Ranking variants of a minibinder against an ArnR1-like protein

The target was an ArnR1-like winged helix-turn-helix domain-containing protein from Sulfolobaceae.

Target sequence: MKVKFNKKKRTDYEIIYDILNALKDGPIPKTRLIYRAGLTYLTATRYIPYLEKQNLIKKEGDLYHITEKGEEVRKLLEVYKVKANEIKEIVSKLEKEIGPEEEL

Starting binder sequence: DEELQEEIDDLVRIMNILLYIFIMLDMIIEDWEAYHRGEITAEESEYGGLSPEELERVRRLYDRVERTFERIERVYRVLVAIREERRRRQQ

Predicted complex (target, then binder):
Amino acid sequence: MKVKFNKKKRTDYEIIYDILNALKDGPIPKTRLIYRAGLTYLTATRYIPYLEKQNLIKKEGDLYHITEKGEEVRKLLEVYKVKANEIKEIVSKLEKEIGPEEEL
Amino acid sequence: DEELQEEIDDLVRIMNILLYIFIMLDMIIEDWEAYHRGEITAEESEYGGLSPEELERVRRLYDRVERTFERIERVYRVLVAIREERRRRQQ
């Protein structure tokens, strides 16, 4: 599976951030990781193994841990989220000043 | 094979229901703990009024749901393995 940016629901980046963020305060069991990241079971079966393969998380015993690489990615995704919201605000202001595309 | 896929789909639906139950039980436990640590007030807490015995019943329910989830996931994995073996034989 390759990560794709998807604007319908949570994007791949948003799902990955939610998984990594669920681990920021320490290791947790698989079931807790799944529900704290807001995943369905099938979504979890796609993303959790992918993140393990990318060495962003790892399983030690019954607990999942964020790796050093995972923490670096989590922080980057947090910055991305802030900047994406700033861009959305700018677009919203432009739409108010210029009007929606449909009026043109 | 249509019946096998239907059984697989049913197990996934049950597991997603159990995940929703985990969310609700986790919310109860977190609310109770936050109140008793002084992080939220009695007015803010919905479940802080539970006795320690009532909270323990919630914790035991959580454990039971977790064991049920694990059993269902094992059955799910077996059914998926059977499905994949049938698909290989059809190739």

All structures and binding outcomes below were predicted by computation rather than measured.

1. The first variant, M15L+I23A, changed two residues in the binder's first helix, where M15 lay against target Y41 and I23 against target Y35. It gained predicted affinity and became the working design. L15 and A23 kept those partners, although binder Y62 no longer nestled against target Y35 and binder E66 lost its hydrogen bond to target T31. The contacts did not explain the gain.

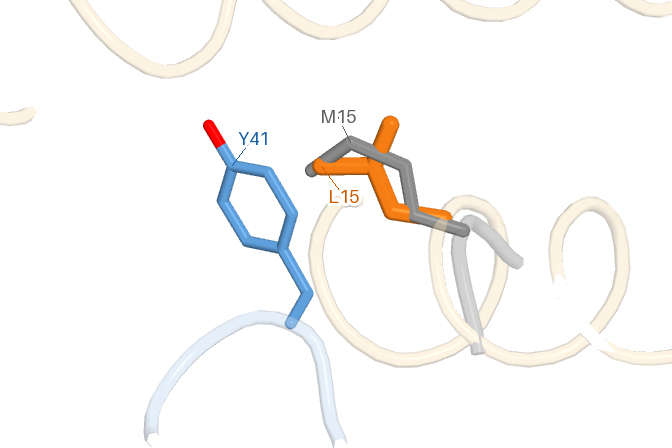
M15L beside target Y41, with the old side chain in gray, the new one in orange and the target residue in blue. These views use one predicted model apiece and draw its polar contacts as dashes; the text counts only contacts that most of the models share.

2. N16I+Y62Q replaced two hydrogen-bonding binder residues: N16, in the first helix, reached the backbone of target Y41, and Y62, in the second, reached target Y35. The variant was dropped, with far worse predicted binding. It could not be placed reliably on the target. An isoleucine side chain cannot form hydrogen bonds and glutamine may not reach as far as tyrosine, so either substitution could have removed an anchor.

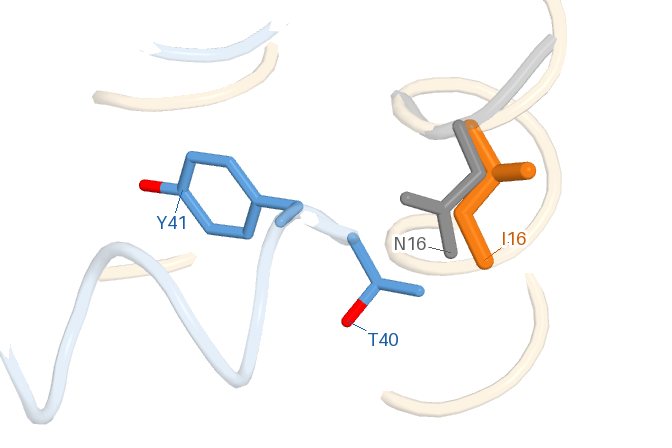
N16I laid onto the earlier design's pose, with target T40 and Y41.

3. Consider Y20E+F22L, in the binder's first helix, where Y20 had no lasting target contact and F22 rested against target T31 and Y35. The pair greatly improved predicted binding and was carried forward. L22 kept both partners, E20 stayed clear of the target, and binder E66 regained its hydrogen bond to target T31. The smaller leucine may have fitted this spot better than an aromatic ring, though its effect was not isolated.

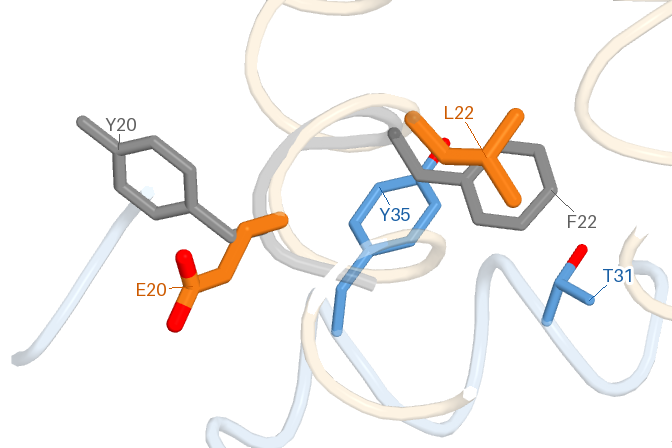
F22L and Y20E, shown with target T31 and Y35.

4. N16M+A23L altered the binder asparagine bonded to the backbone of target Y41 and the alanine touching target Y35. Given these substitutions, the variant was expected to fall far short of the working design in binding. No dependable complex emerged. Methionine probably could not replace the hydrogen bond, and leucine may have crowded target Y35.

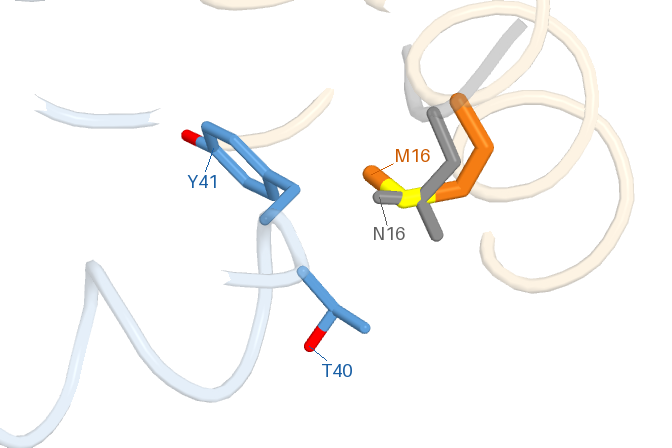
N16M superimposed on the earlier design's pose, with target T40 and Y41.

5. V12L+N16D changed binder V12, which touched target L42 from the first helix, and N16, bonded to the backbone of target Y41. With this pair, the binder's modelled grip was about the same, and the working design stood. L12 touched both target Y41 and L42, while D16 kept a backbone hydrogen bond and also met target T40. Aspartate was plausibly tolerated because it is short and polar like asparagine, but the added contacts brought no net benefit.

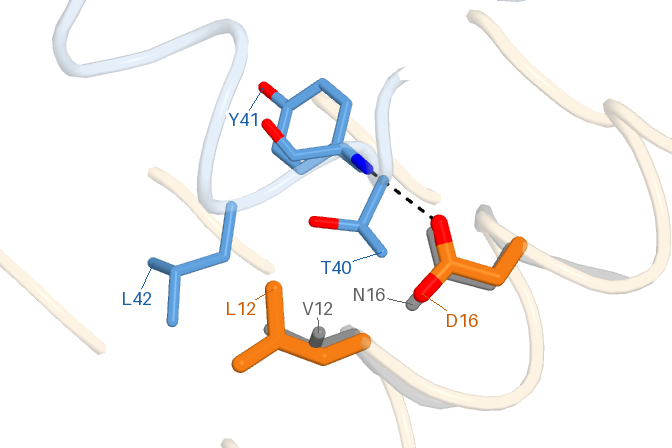
N16D and V12L, shown with target T40, Y41 and L42.

6. V12W+L19V enlarged the binder residue beside target L42 and shortened binder L19, which sat against target T31, I34 and Y41 from the first helix. The pair seemed highly unfavorable to predicted binding and was set aside. The binder's position became uncertain. Tryptophan may have been too bulky, or valine too short to fill the space among those target residues.

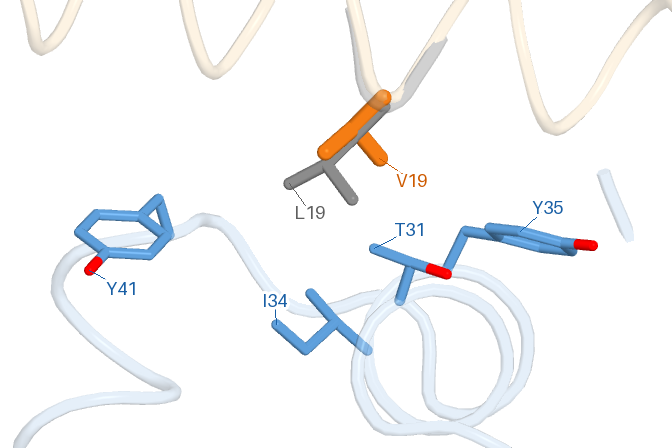
L19V laid onto the earlier design's pose, with target T31, I34, Y35 and Y41.

7. L22F+E66D restored phenylalanine where binder L22 touched target T31 and Y35, and shortened the second-helix glutamate bonded to T31. The variant lost much predicted affinity and was discarded. D66 kept the hydrogen bond, but F22 touched only target T31, which binder L19 no longer reached. The ring may have disturbed the local fit, although the shorter acid could also have contributed.

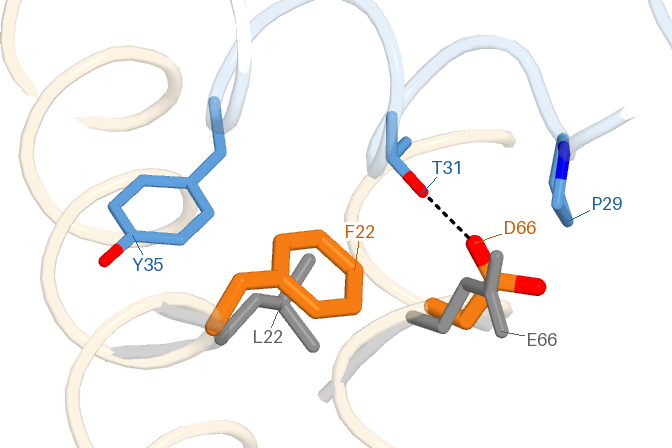
L22F and E66D, shown with target P29, T31 and Y35.

8. E20Y+E70H replaced a glutamate in each of the binder's first two helices, neither in regular contact with the target. This variant was a keeper, predicted to bind better, and became the working design. Y20 remained off the interface, and H70 only grazed target T31, so the contacts offered little explanation. Since position 20 had returned to tyrosine, F22L looked the likelier source of the gain in variant 3.

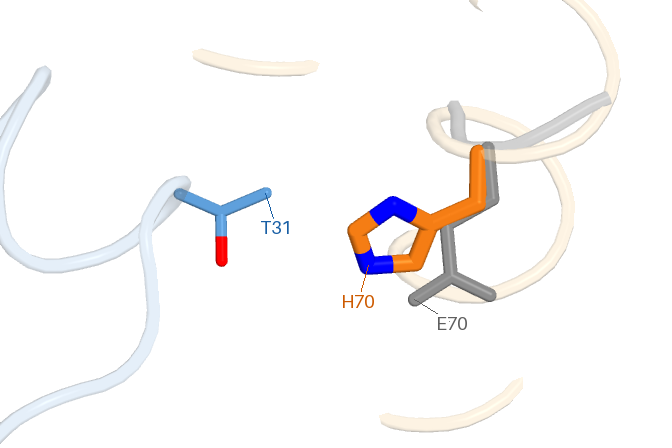
E70H, shown with target T31.

9. Consider L15E+E66S, at binder positions where leucine lay against target Y41 and glutamate formed a hydrogen bond with target T31. It sharply worsened predicted binding and was not kept. The modelling gave no trustworthy arrangement of the two proteins. Burying a charge against the tyrosine ring was probably costly, and serine may have been too short to reach the threonine.

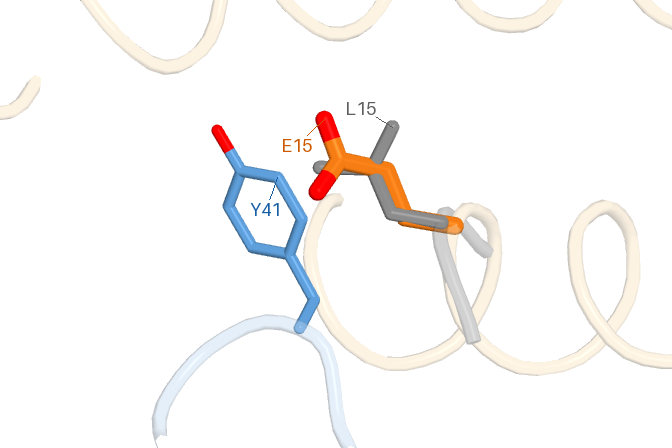
L15E overlaid on the earlier design's pose, with target Y41.

10. N16D+T41S changed binder N16, which touched target T40 and bonded to the backbone of target Y41, and the binder's own T41, a loop residue without a stable target contact. Given this pair, binding was expected to roughly equal that of the working design, which was retained. D16 preserved both interactions and S41 added none, again suggesting that aspartate could stand in for asparagine.

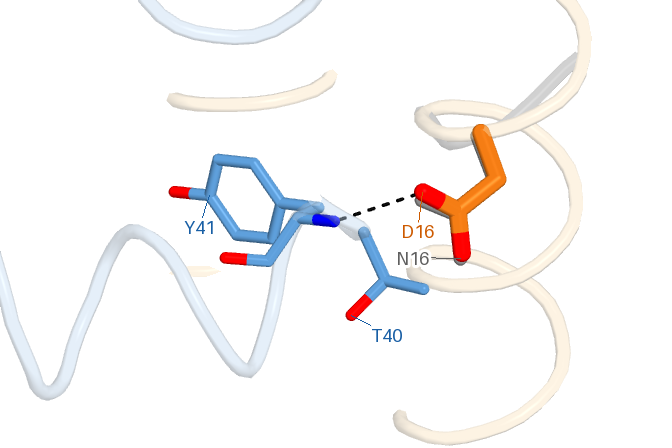
N16D, shown with target T40 and Y41.

11. L22F+R77Q changed binder L22, against target T31 and Y35, and binder R77, a second-helix positive charge near the likewise positive target K30. With these substitutions, the modelled grip was far weaker, and neither was kept. F22 retained both partners and Q77 had no persistent contact, but binder E66 lost its hydrogen bond to target T31. Removing a repulsion should ordinarily help, so suspicion fell on the phenylalanine shared with variant 7.

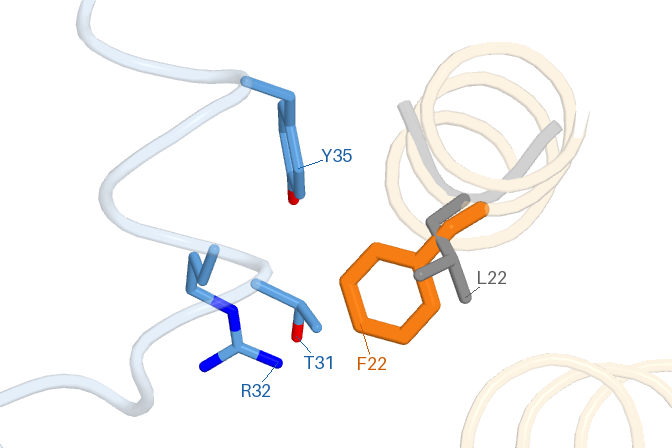
L22F, shown with target T31, R32 and Y35.

12. N16M+F69W replaced binder N16, beside target T40 and the Y41 backbone, and binder F69, which leaned on target T31 and Y41 from the second helix. Placed in the working design, the pair appeared very unfavorable to computed binding and was rejected. No convincing bound structure was found. As in variant 4, methionine probably sacrificed the backbone hydrogen bond, and tryptophan may also have overfilled its site.

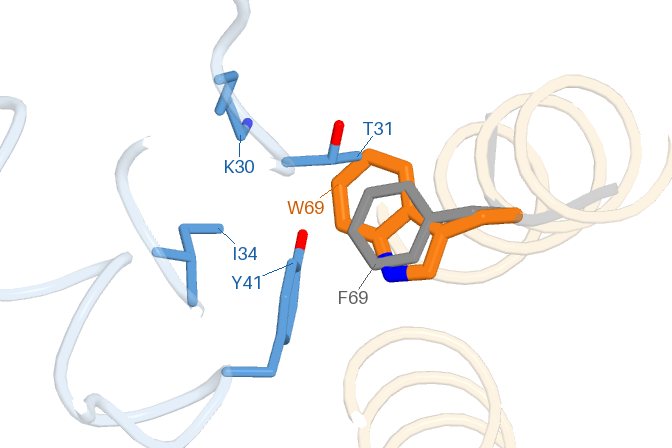
F69W laid onto the earlier design's pose, with target K30, T31, I34 and Y41.

13. L19M+F69L changed two binder residues that both touched target T31 and Y41, with L19 also reaching target I34. The variant lost a great deal of predicted affinity and was dropped. M19 met target I34, T40 and Y41, L69 lost regular contact, and the binder shifted. Binder M27 now touched target Y35 and binder E30 gained a salt bridge to target R32. However, binder L22 and D26 no longer rested against target Y35, and D26 lost its salt bridge to target R36. Reshaping the hydrophobic center apparently unseated the surrounding contacts.

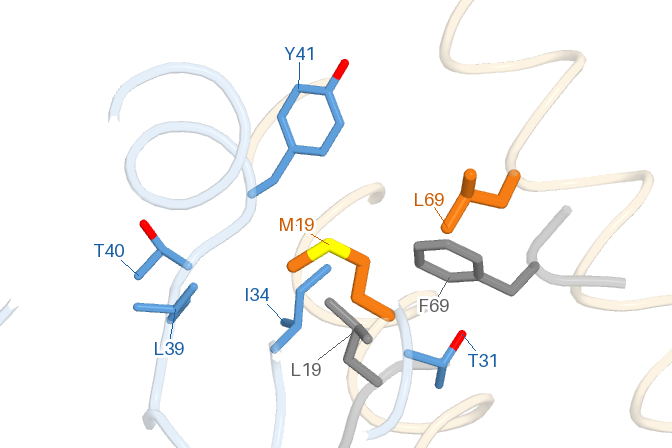
L19M and F69L, shown with target T31, I34, L39, T40 and Y41.

14. L22R+E66L put a charge where binder L22 touched target T31 and Y35, and a hydrocarbon side chain where binder E66 bonded to T31. It was one to drop, with much poorer predicted binding. Its placement on the target was unresolved. Arginine probably suited neither the snug site nor the nearby positive target R32, and leucine could not supply the hydrogen bond.

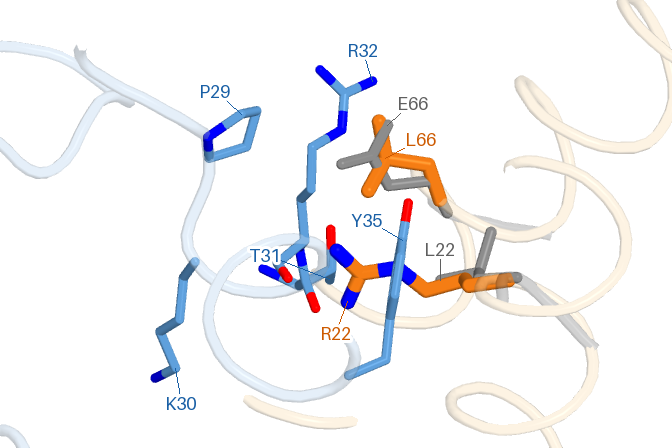
L22R and E66L overlaid on the earlier design's pose, with target P29, K30, T31, R32 and Y35.

15. Consider L15F+L19V, which altered two binder leucines touching target Y41, the second also meeting target T31 and I34. It worsened predicted binding and was not adopted. F15 stayed against target Y41, while V19 touched target I34 and Y35 but neither T31 nor Y41. Valine's shorter reach was a plausible cause, consistent with variant 6, though phenylalanine may have shared the cost.

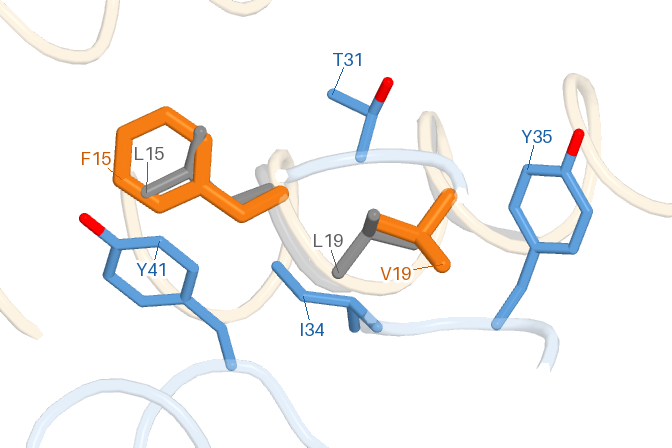
L19V and L15F, shown with target T31, I34, Y35 and Y41.

16. D26N+E73A neutralized two binder acids, each of which touched and hydrogen-bonded to a tyrosine while forming a salt bridge. D26, in the first helix, engaged target Y35 and R36, and E73, in the second, engaged target Y41 and K30. Given these changes, expected binding fell far below that of the working design, which stood. The bound geometry was uncertain. Neither replacement could form a salt bridge, a likely liability beside these positive target residues.

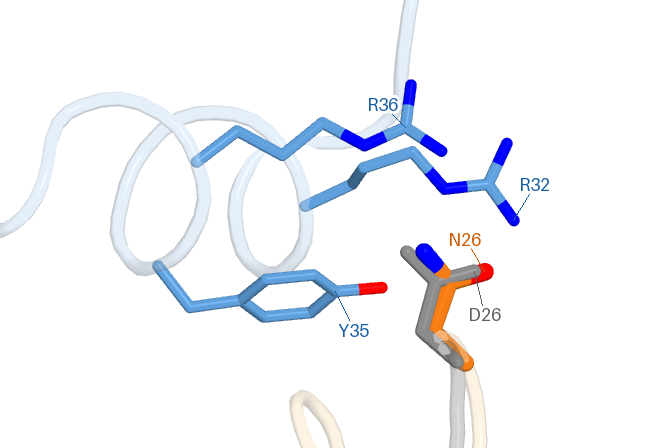
D26N laid onto the earlier design's pose, with target R32, Y35 and R36.

17. Y62Q+E73F replaced binder Y62, hydrogen-bonded to target Y35, and binder E73, the partner of target K30 and Y41. With this pair, the binder was predicted to grip far less well, and the variant was set aside. It had no reliable docking position. Phenylalanine could reproduce none of glutamate's polar interactions, but Y62Q had also appeared in variant 2, so either could have been responsible.

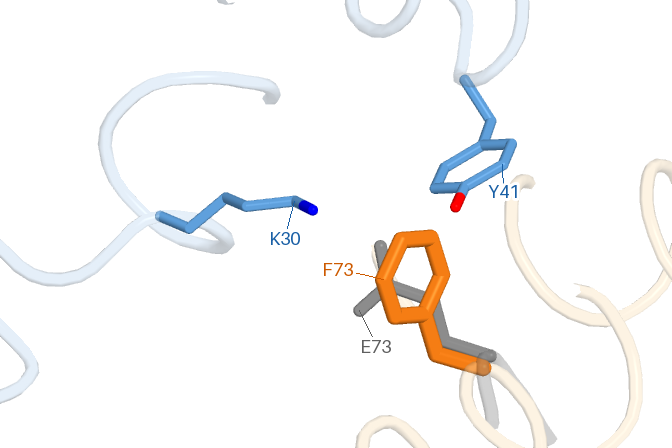
E73F superimposed on the earlier design's pose, with target K30 and Y41.

18. N16D+R77D introduced aspartates at binder N16, beside target T40 and the Y41 backbone, and binder R77, near target K30. The pair seemed inconsequential for predicted binding, leaving the working design unchanged. D16 kept the existing contacts, while D77 merely brushed target Y41. The reversed charge formed no salt bridge with target K30, perhaps explaining the lack of benefit.

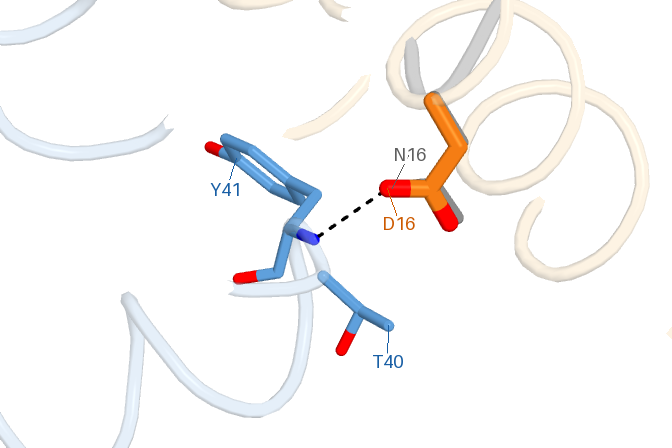
N16D beside target T40 and Y41.

The best design overall was variant 8, which carried M15L+F22L+I23A+E70H relative to the start. It was predicted to bind far better than the starting binder, with a confidently modelled interface.

Final binder sequence: DEELQEEIDDLVRILNILLYILAMLDMIIEDWEAYHRGEITAEESEYGGLSPEELERVRRLYDRVERTFHRIERVYRVLVAIREERRRRQQ

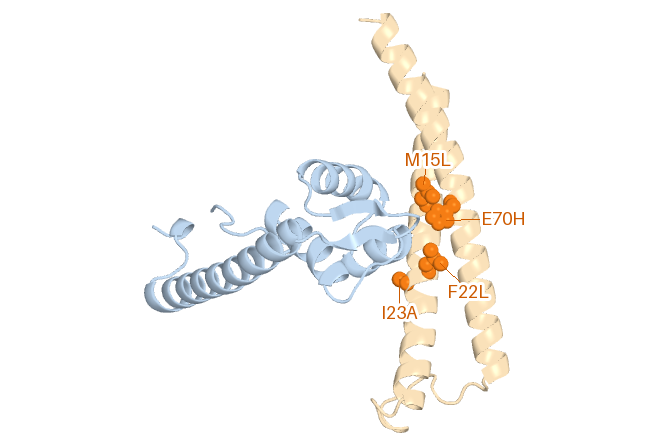
The whole final complex, with the target in pale blue, the binder in pale orange and side chains that differ from the start as orange spheres.

Against this target, the predictions favored a closely fitted hydrophobic center over target T31, I34, Y35 and Y41. The binder supplied it with leucines at 15, 19 and 22, alanine at 23 and phenylalanine at 69, while binder V12 and Y76 touched target L42 and Y41, respectively. Around that center, they favored polar anchors: asparagine or aspartate at binder position 16 for the target Y41 backbone, tyrosine at 62 for target Y35, and glutamate at 66 for target T31. Binder acids at 26 and 30 paired with target R36, and one at 73 with target K30.

Because substitutions came in pairs, the warnings about single positions are inferences. The predictions argued against phenylalanine or arginine at binder position 22, glutamate at 15, hydrophobic side chains at 16, reshaping L19 or F69, and giving up the polar anchors at 26, 62, 66 or 73. Neither added contacts nor removal of the like charge at 77 was enough to ensure a gain. The favored binder combined well-sized hydrophobic side chains with intact hydrogen bonds and salt bridges around them.